# Editing a minibinder against a DksA/TraR zinc finger protein

The target was a bacterial zinc finger DksA/TraR C4-type domain-containing protein.

Target sequence: MAAMDKNKLVHFTKKLLTEYERVQKELGYLQTDIAELEGTSLVTEYEEKSSIEEQKDYILNFLTHDAAELKEIQLALQKTLDGTYGICERCGQTIEEDRLEAVPTGRYCKKCEEELEKEQR

Starting binder sequence: QSSKEEILELLDLLAKYFGKISEVYYELVEEVKEEFEEKYKKGDDNDDDLMEIFDKLLEKIAEAKKQ

Folding the sequences together gives this model.
């Protein structure tokens, strides 16, 4: 059974695609920044290299976050293709629309999200 | 009903996405786009909306998977 109205499915698909493009562009900028720091490190005195390594670590943390976000968006987009978008991965019920509007990559309905939070504590 | 611009926007977003991950799916999006544009040129297009275009793409993807 379809989890949601087809017009809403297209709405979320466009939202996911737009966000994917935004994050991928940001990731490309970060990769360029790290490459420029690598070039600077090759010609820089020892003391400045320590500062450059701190800058690289900072950028790498953002790269890791963006890579994870792209993976989440890609998984959600795969669900739009196979008809499972908007279905809670834990209980199989429909995820609330307002939750998906706020977080389009959401995997769980409100009830299951609360249960998972209890399990972490 | 969806405007031509809305339909092409969706197809362009899909092409950009699939161009990064699947040459096969990218080509299927381009097929849907060409069919839509030919239909639109002939003035024969008043029934198309975003859902019908998306469903056509899903049908092509499903057919490609059988092979």
């Amino acid at each position: 059974m379809a989890a949601m109205d087809k017009n809403k499915l297209v709405h979320f698909t466009k939202k996911l695609l737009t966000e994917y493009e935004r994050v991928q562009k940001e990731l490309g900028y970060l990769q360029t920044d790290i490459a420029e720091l690598e070039g600077t490190s090759l010609v820089t005195e020892y003391e400045e290299k320590s500062s450059i390594e701190e800058q690289k670590d900072y950028i790498l943390n953002f790269l890791t976050h963006d890579a994870a976000e792209l993976k989440e968006i890609q998984l959600a987009l795969q669900k739009t293709l196979d008809g499972t978008y908007g279905i809670c991965e834990r209980c199989g019920q429909t995820i609330e629309e307002d939750r998906l509007e706020a977080v389009p990559t959401g995997r769980y309905c409100k009830k299951c999200e609360e249960e998972l939070e209890k399990e972490q504590r | 009903q969806s405007s031509k611009e809305e339909i092409l926007e969706l197809l362009d977003l899909l092409a950009k996405y699939f161009g990064k991950i699947s040459e096969v799916y990218y080509e299927l999006v381009e097929e849907v786009k060409e069919e839509f544009e030919e239909k639109y040129k002939k003035g024969d297009d008043n029934d198309d909306d975003l859902m019908e275009i998306f469903d056509k793409l899903l049908e092509k993807i499903a057919e490609a998977k059988k092979q």

All structures and outcomes here were predicted by a computer model of the interface, and none was measured.

## Mutant 1: F54S

With F54S, the design was expected to be a far weaker binder than the starting sequence, which served as the first baseline. In the binder's third helix, F54 had rested against target L9, V10 and T13. With serine there, no reliable complex was predicted, probably because a small polar side chain could not cover this largely nonpolar patch.

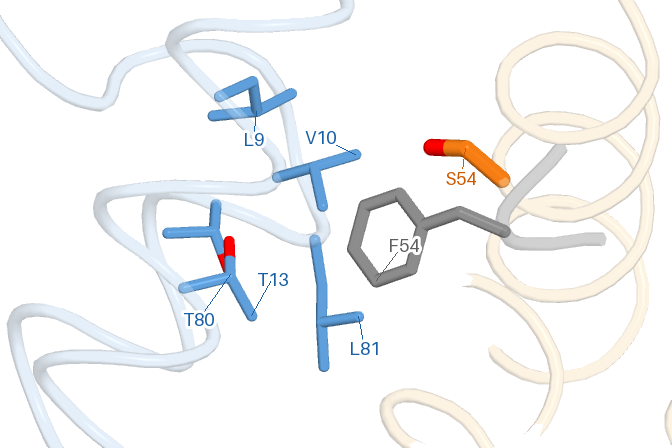
F54S near target L9, V10 and T13, with the old side chain in gray, the new one in orange and target residues in blue. Only one of the repeated predictions is pictured each time, with dashes for its possible hydrogen bonds; a bond that most other predictions lack is treated as absent in the text.

## Mutant 2: F54Q

F54Q was also predicted to give a much weaker binder. Glutamine is longer than serine, yet this mutant could not be placed on the target with confidence either. Length alone seemed insufficient: a polar amide is a poor substitute for a broad hydrophobic ring against target L9 and V10.

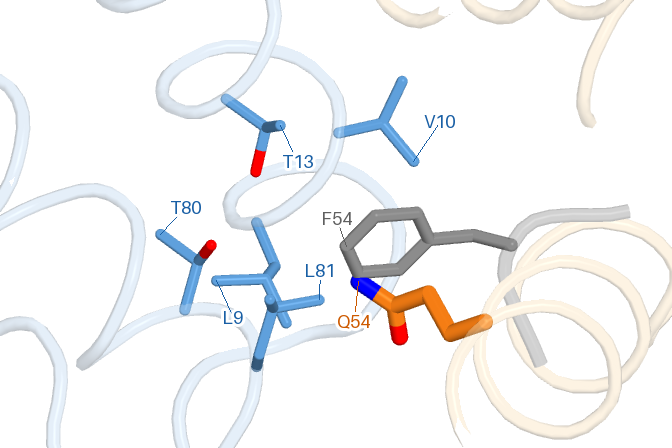
F54Q beside target L9, V10 and T13.

## Mutant 3: L14F

The L14F mutant was expected to be a far stronger binder, and it became the baseline. Leucine at this position in the first helix had touched target L17. Phenylalanine kept that contact and reached target T13 as well, suggesting that the larger ring filled space the leucine had left open. Elsewhere, binder K16 gained packing against target E21, and binder F54 against target K6.

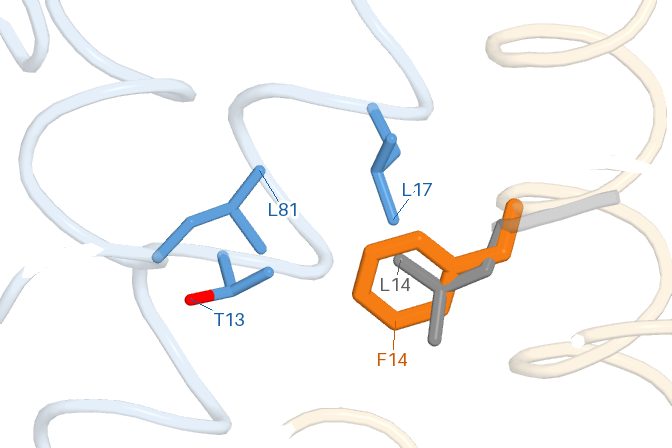
L14F with target T13, L17 and L81.

## Mutant 4: I21M

A far weaker binder was expected from I21M. Binder I21 had only grazed target Q74, so its contacts did not explain why the mutant lacked a credible binding arrangement. The branched isoleucine may have supported the binder's own helix packing in a way that flexible methionine could not.

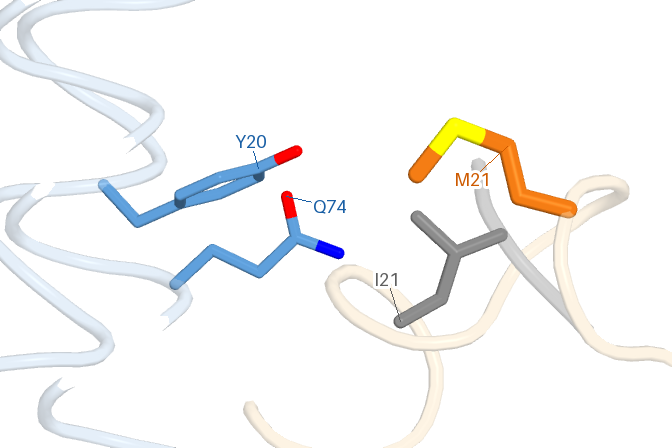
I21M near target Y20 and Q74.

## Mutant 5: M51N

M51N made the design a much weaker binder in the prediction. From the third helix, methionine had lain against target K6 and N7. Asparagine still touched K6 but exchanged the packing on N7 for a hydrogen bond, while binder F54 lost contact with K6. The new bond apparently did not repay the loss of a longer, nonpolar side chain.

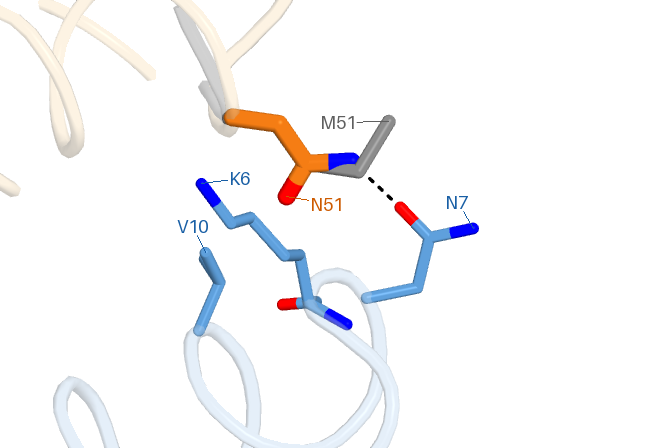
M51N alongside target K6, N7 and V10.

## Mutant 6: F54Y

The F54Y mutant was expected to be a weaker binder than the baseline. Phenylalanine had covered target K6, L9, V10 and T13, whereas tyrosine packed only against L9 and hydrogen-bonded to T13. New contacts appeared between binder L10 and target K14, and between binder F14 and target L81. Accommodating the hydroxyl may have shifted the ring, at a cost these gains did not offset.

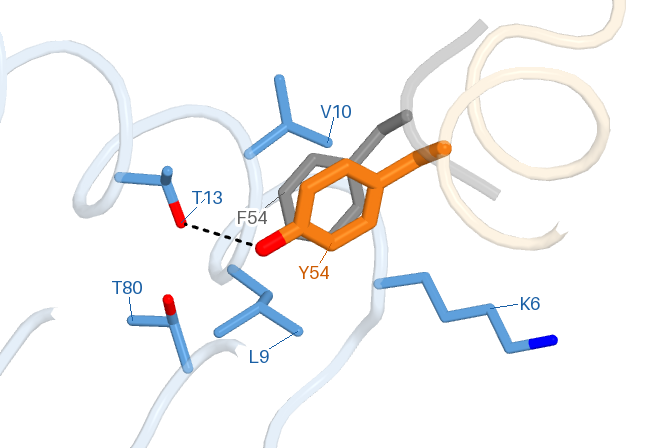
F54Y among target K6, L9, V10 and T13.

## Mutant 7: I7V + K16R

Together, I7V + K16R were expected to yield a stronger binder, and both edits entered the baseline. Neither isoleucine nor valine at binder position 7 touched the target consistently. Further along the first helix, arginine preserved the packing and salt bridge that lysine had made with target E21. Its guanidinium group may have paired better with the carboxylate, but the contacts showed no clear cause, and neither edit was tested alone.

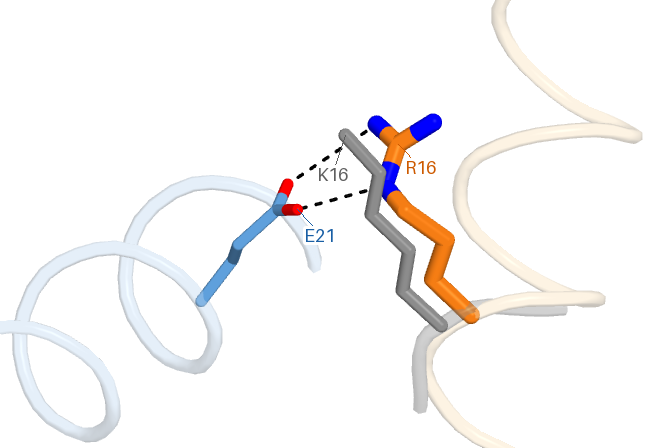
K16R with target E21.

## Mutant 8: L13M

L13M was predicted to produce a weaker binder. In the first helix, leucine had contacted target L17, and methionine extended this to target K14 and T18. However, the salt bridge from binder E9 to target K14 disappeared, as did the packing of binder R16 against target E21. The longer side chain seemed to gain its contacts at its neighbours' expense.

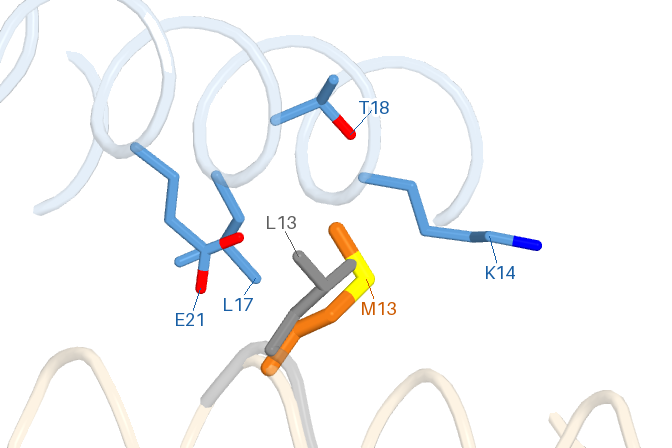
L13M near target K14, L17, T18 and E21.

## Mutant 9: K20L

With K20L, predicted binding was about unchanged, and the baseline kept its lysine. That first-helix residue had leaned on target Q24, while leucine only brushed target Y20 and Q24. The original contact therefore appeared to contribute little.

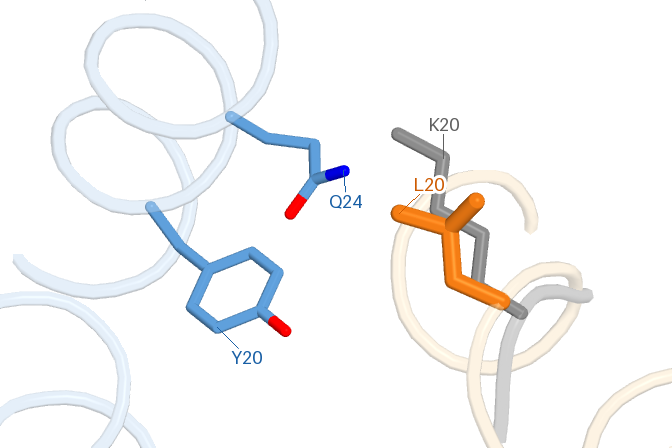
K20L beside target Y20 and Q24.

## Mutant 10: L10I + D55V

The L10I + D55V mutant was expected to be a far weaker binder, and no dependable complex emerged. Binder L10, in the first helix, had made only marginal contact with target K14 and L17. Binder D55, in the third, had packed against target K6 and formed a salt bridge with it. Valine could not supply that charge, and both new residues were beta-branched, a shape that helices tend to disfavor. Either edit could have been responsible.

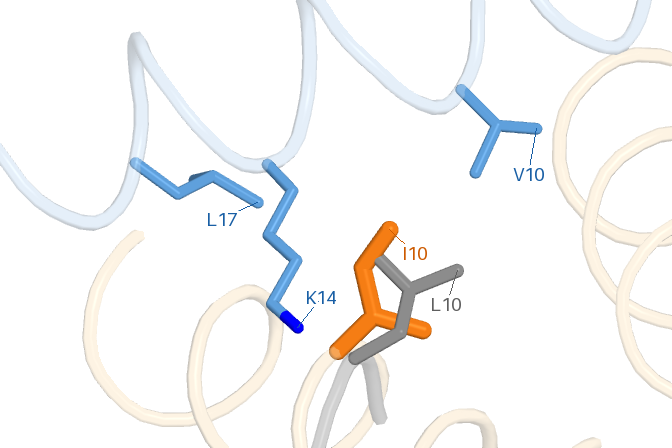
L10I near target V10, K14 and L17.

## Mutant 11: F14D

For F14D, the expectation was a much weaker binder. The ring of binder F14 had sat against target T13 and L17, and with aspartate the binder had no convincing placement. Burying a carboxylate without a positive partner is costly, so the result fitted a preference for hydrophobic bulk, with phenylalanine ahead of both leucine and aspartate.

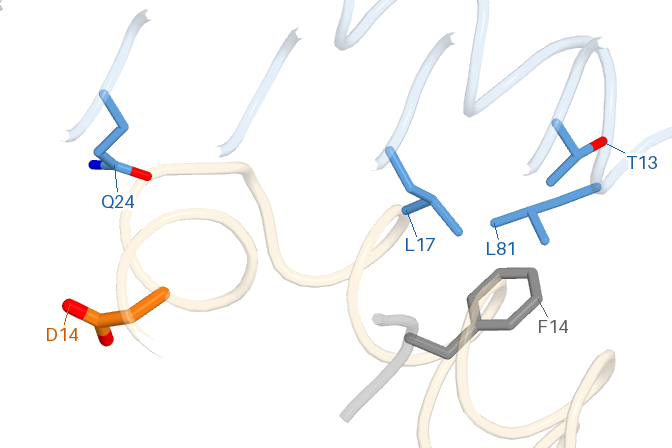
F14D laid onto the earlier design's pose, with target T13, L17, Q24 and L81.

## Mutant 12: K65R

K65R was expected to leave the binder about as strong as before and was not carried forward. Near the end of the third helix, lysine had scarcely reached target D82. Arginine skimmed target Q78, L81 and D82, probably too loosely to matter. The same substitution had been part of a gain at binder position 16, but there the side chain held a salt bridge.

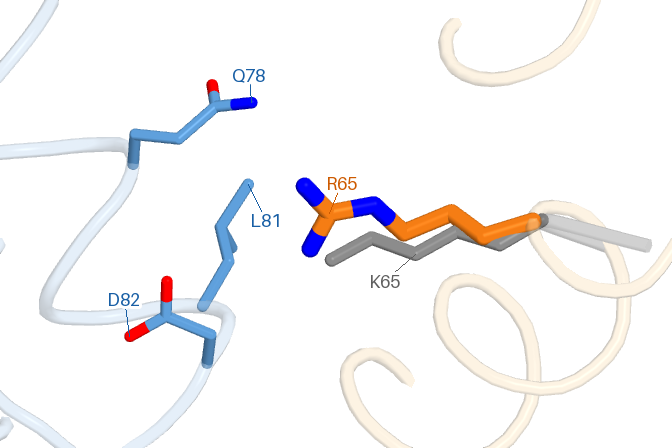
K65R near target Q78, L81 and D82.

## Mutant 13: L13Q + R16H

Combining L13Q + R16H gave what was expected to be a far weaker binder, with no trustworthy bound structure. In the baseline, binder L13 had packed against target L17, and binder R16 had paired with target E21. Glutamine brought polarity to a hydrophobic contact, while histidine, shorter than arginine and mostly uncharged at neutral pH, was a poor salt-bridge partner. Both were plausible causes, and their shares could not be separated.

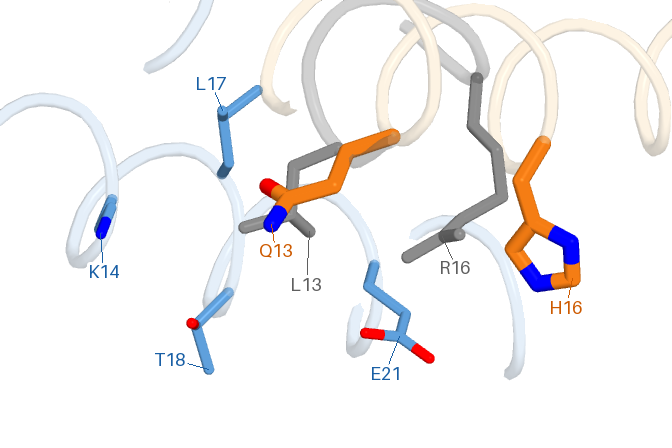
L13Q + R16H with target K14, L17, T18 and E21.

## Mutant 14: L10A

A much weaker binder was predicted for L10A. Binder L10 had touched target K14 and L17 only lightly, yet shortening it left the binding arrangement unresolved. Such faint contacts did not account for the loss. The leucine may instead have braced the binder's core or neighbouring interface side chains.

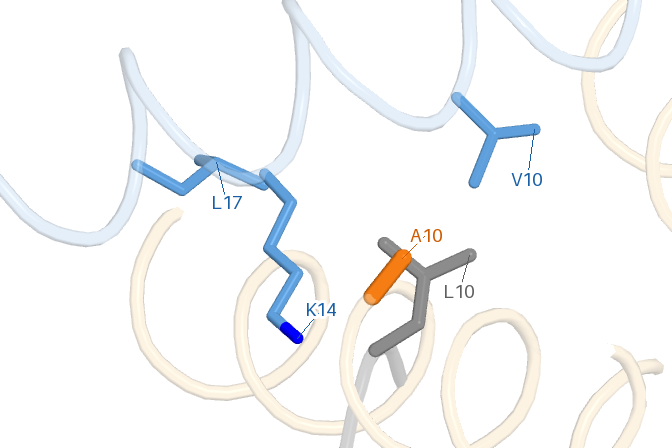
L10A beside target V10, K14 and L17.

## Mutant 15: L10Y + F18S

The design carrying L10Y + F18S was expected to be a far weaker binder and could not be positioned reliably. Tyrosine put a bulky ring at binder position 10, where leucine had hardly met the target but had seemed structurally important. Serine removed the first-helix ring that had rested on target L81. Crowding at one site, a gap at the other, or both could have caused the decline.

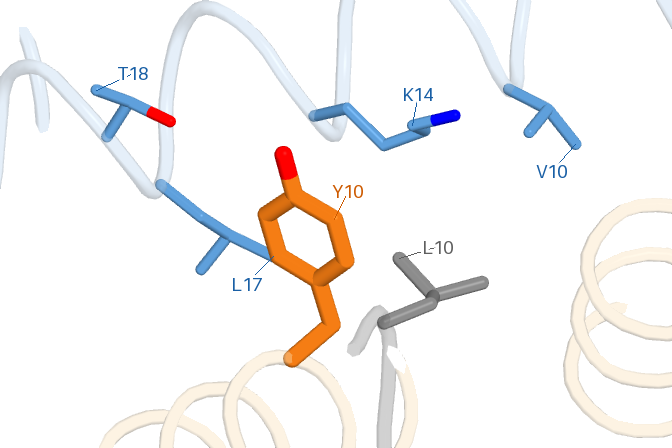
L10Y near target V10, K14, L17 and T18.

## Mutant 16: Y17W + K20L

Y17W + K20L was predicted to make a much weaker binder. From the first helix, binder Y17 had contacted target L17, Y20 and L77. Tryptophan retained these and added target L81, while binder L20 packed against target Y20 as well as Q24. Because K20L alone had changed little, tryptophan was the likelier cause, though the edits may have interacted. The broader contacts did not explain the loss; the larger ring may have fitted awkwardly.

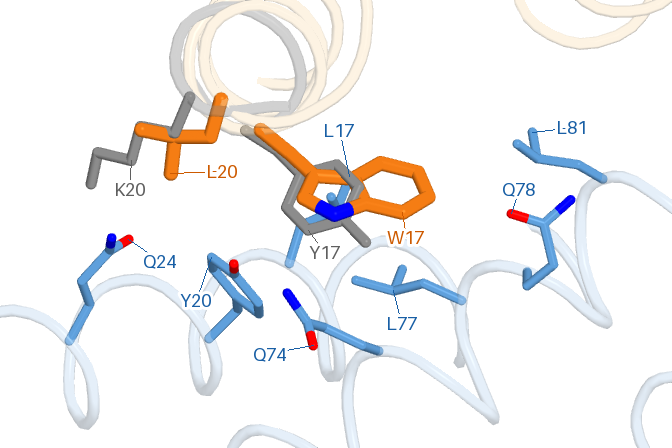
Y17W + K20L among target L17, Y20, Q24, L77 and L81.

## Mutant 17: L13M + F14L

The L13M + F14L mutant was expected to be a weaker binder. Binder M13 touched target L17 and T18, and binder R16 again lost its packing against target E21. Restoring leucine at binder position 14 kept the contact with target L17 but gave up T13. Both changes agreed in direction with earlier mutants, although the decline was of the same order as for L13M alone, so the effects did not appear simply additive.

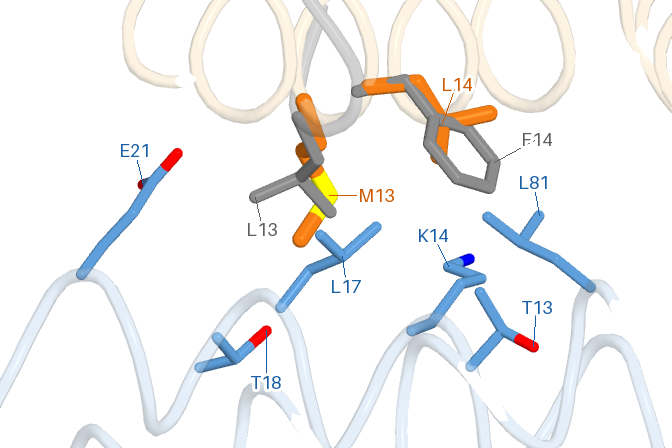
L13M + F14L with target T13, L17, T18 and E21.

## Mutant 18: K20G

K20G was expected to give neither a clearly stronger nor a clearly weaker binder, so the baseline stood. Glycine lost the lysine's contact with target Q24 and made no lasting contact of its own. Together with K20L, this suggested that the side chain at binder position 20 was largely dispensable.

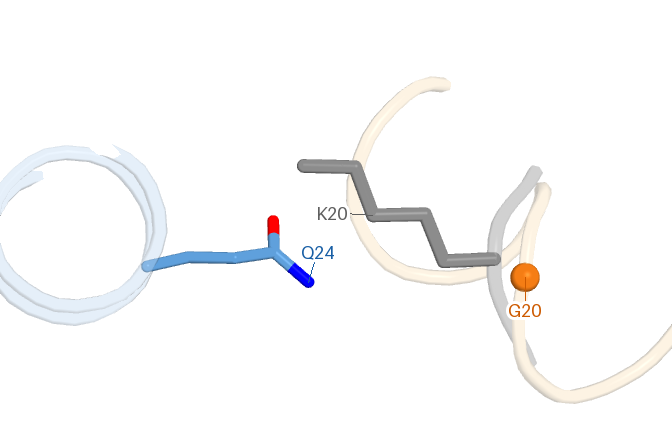
K20G beside target Q24.

## Mutant 19: M51L + F54L

With M51L + F54L, a far weaker binder was expected. Binder L51 preserved methionine's contacts with target K6 and N7, while binder L54 kept target L9 and V10 but no longer reached T13. The missing ring was a plausible cause, given the other edits at position 54, but M51L could also have contributed. Keeping both residues hydrophobic was apparently not enough.

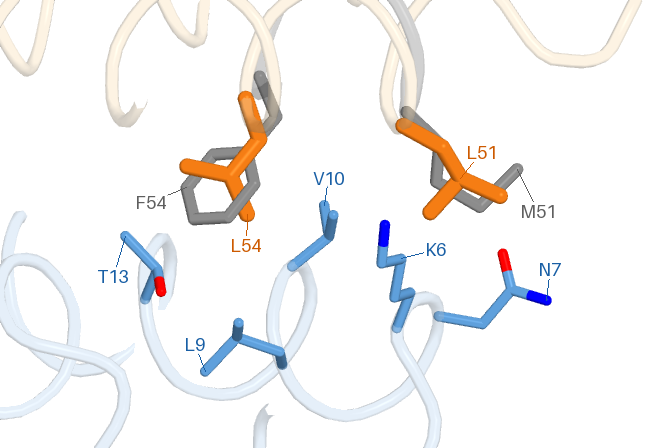
M51L + F54L near target K6, N7, L9, V10 and T13.

## The final design and what the target favored

The best design was mutant 7, which carried I7V + L14F + K16R and was expected to be a far stronger binder than the starting sequence. Its interface was predicted with confidence.

Final binder sequence: QSSKEEVLELLDLFARYFGKISEVYYELVEEVKEEFEEKYKKGDDNDDDLMEIFDKLLEKIAEAKKQ

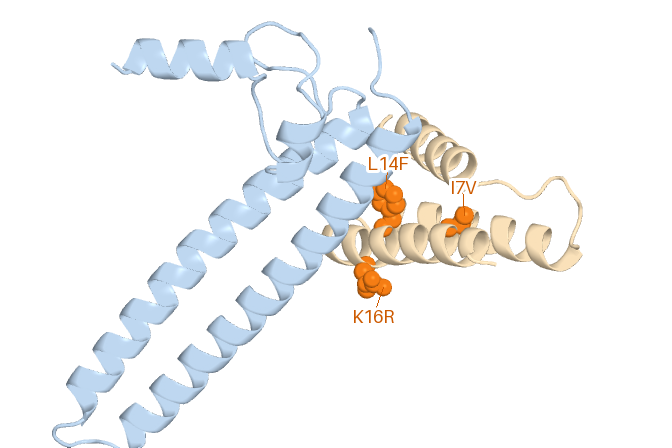
The whole final complex, with the target in pale blue, the binder in pale orange and the side chains changed by I7V + L14F + K16R as orange spheres.

The predictions favored a closely fitted hydrophobic face built from the binder's first and third helices. Phenylalanine was the best residue tried at binder position 14, against target T13 and L17, and at position 54, against target L9, V10 and T13. Leucine was preferred at binder position 13, methionine at 51 and probably tyrosine at 17. Binder F18 and L58 on target L81, and binder L50 on target V10, completed this face, although none was edited alone.

Around it, the favored design paired opposite charges: binder E9 with target K14, binder R16 with target E21, and binder D55 with target K6. Binder positions 20 and 65 tolerated the single edits tried, whereas binder L10 and I21 were best retained despite their faint target contacts. The predictions argued against putting small or polar residues on the hydrophobic face, and against choosing a side chain merely because it touched more of the target, especially when neighbouring contacts were lost in return.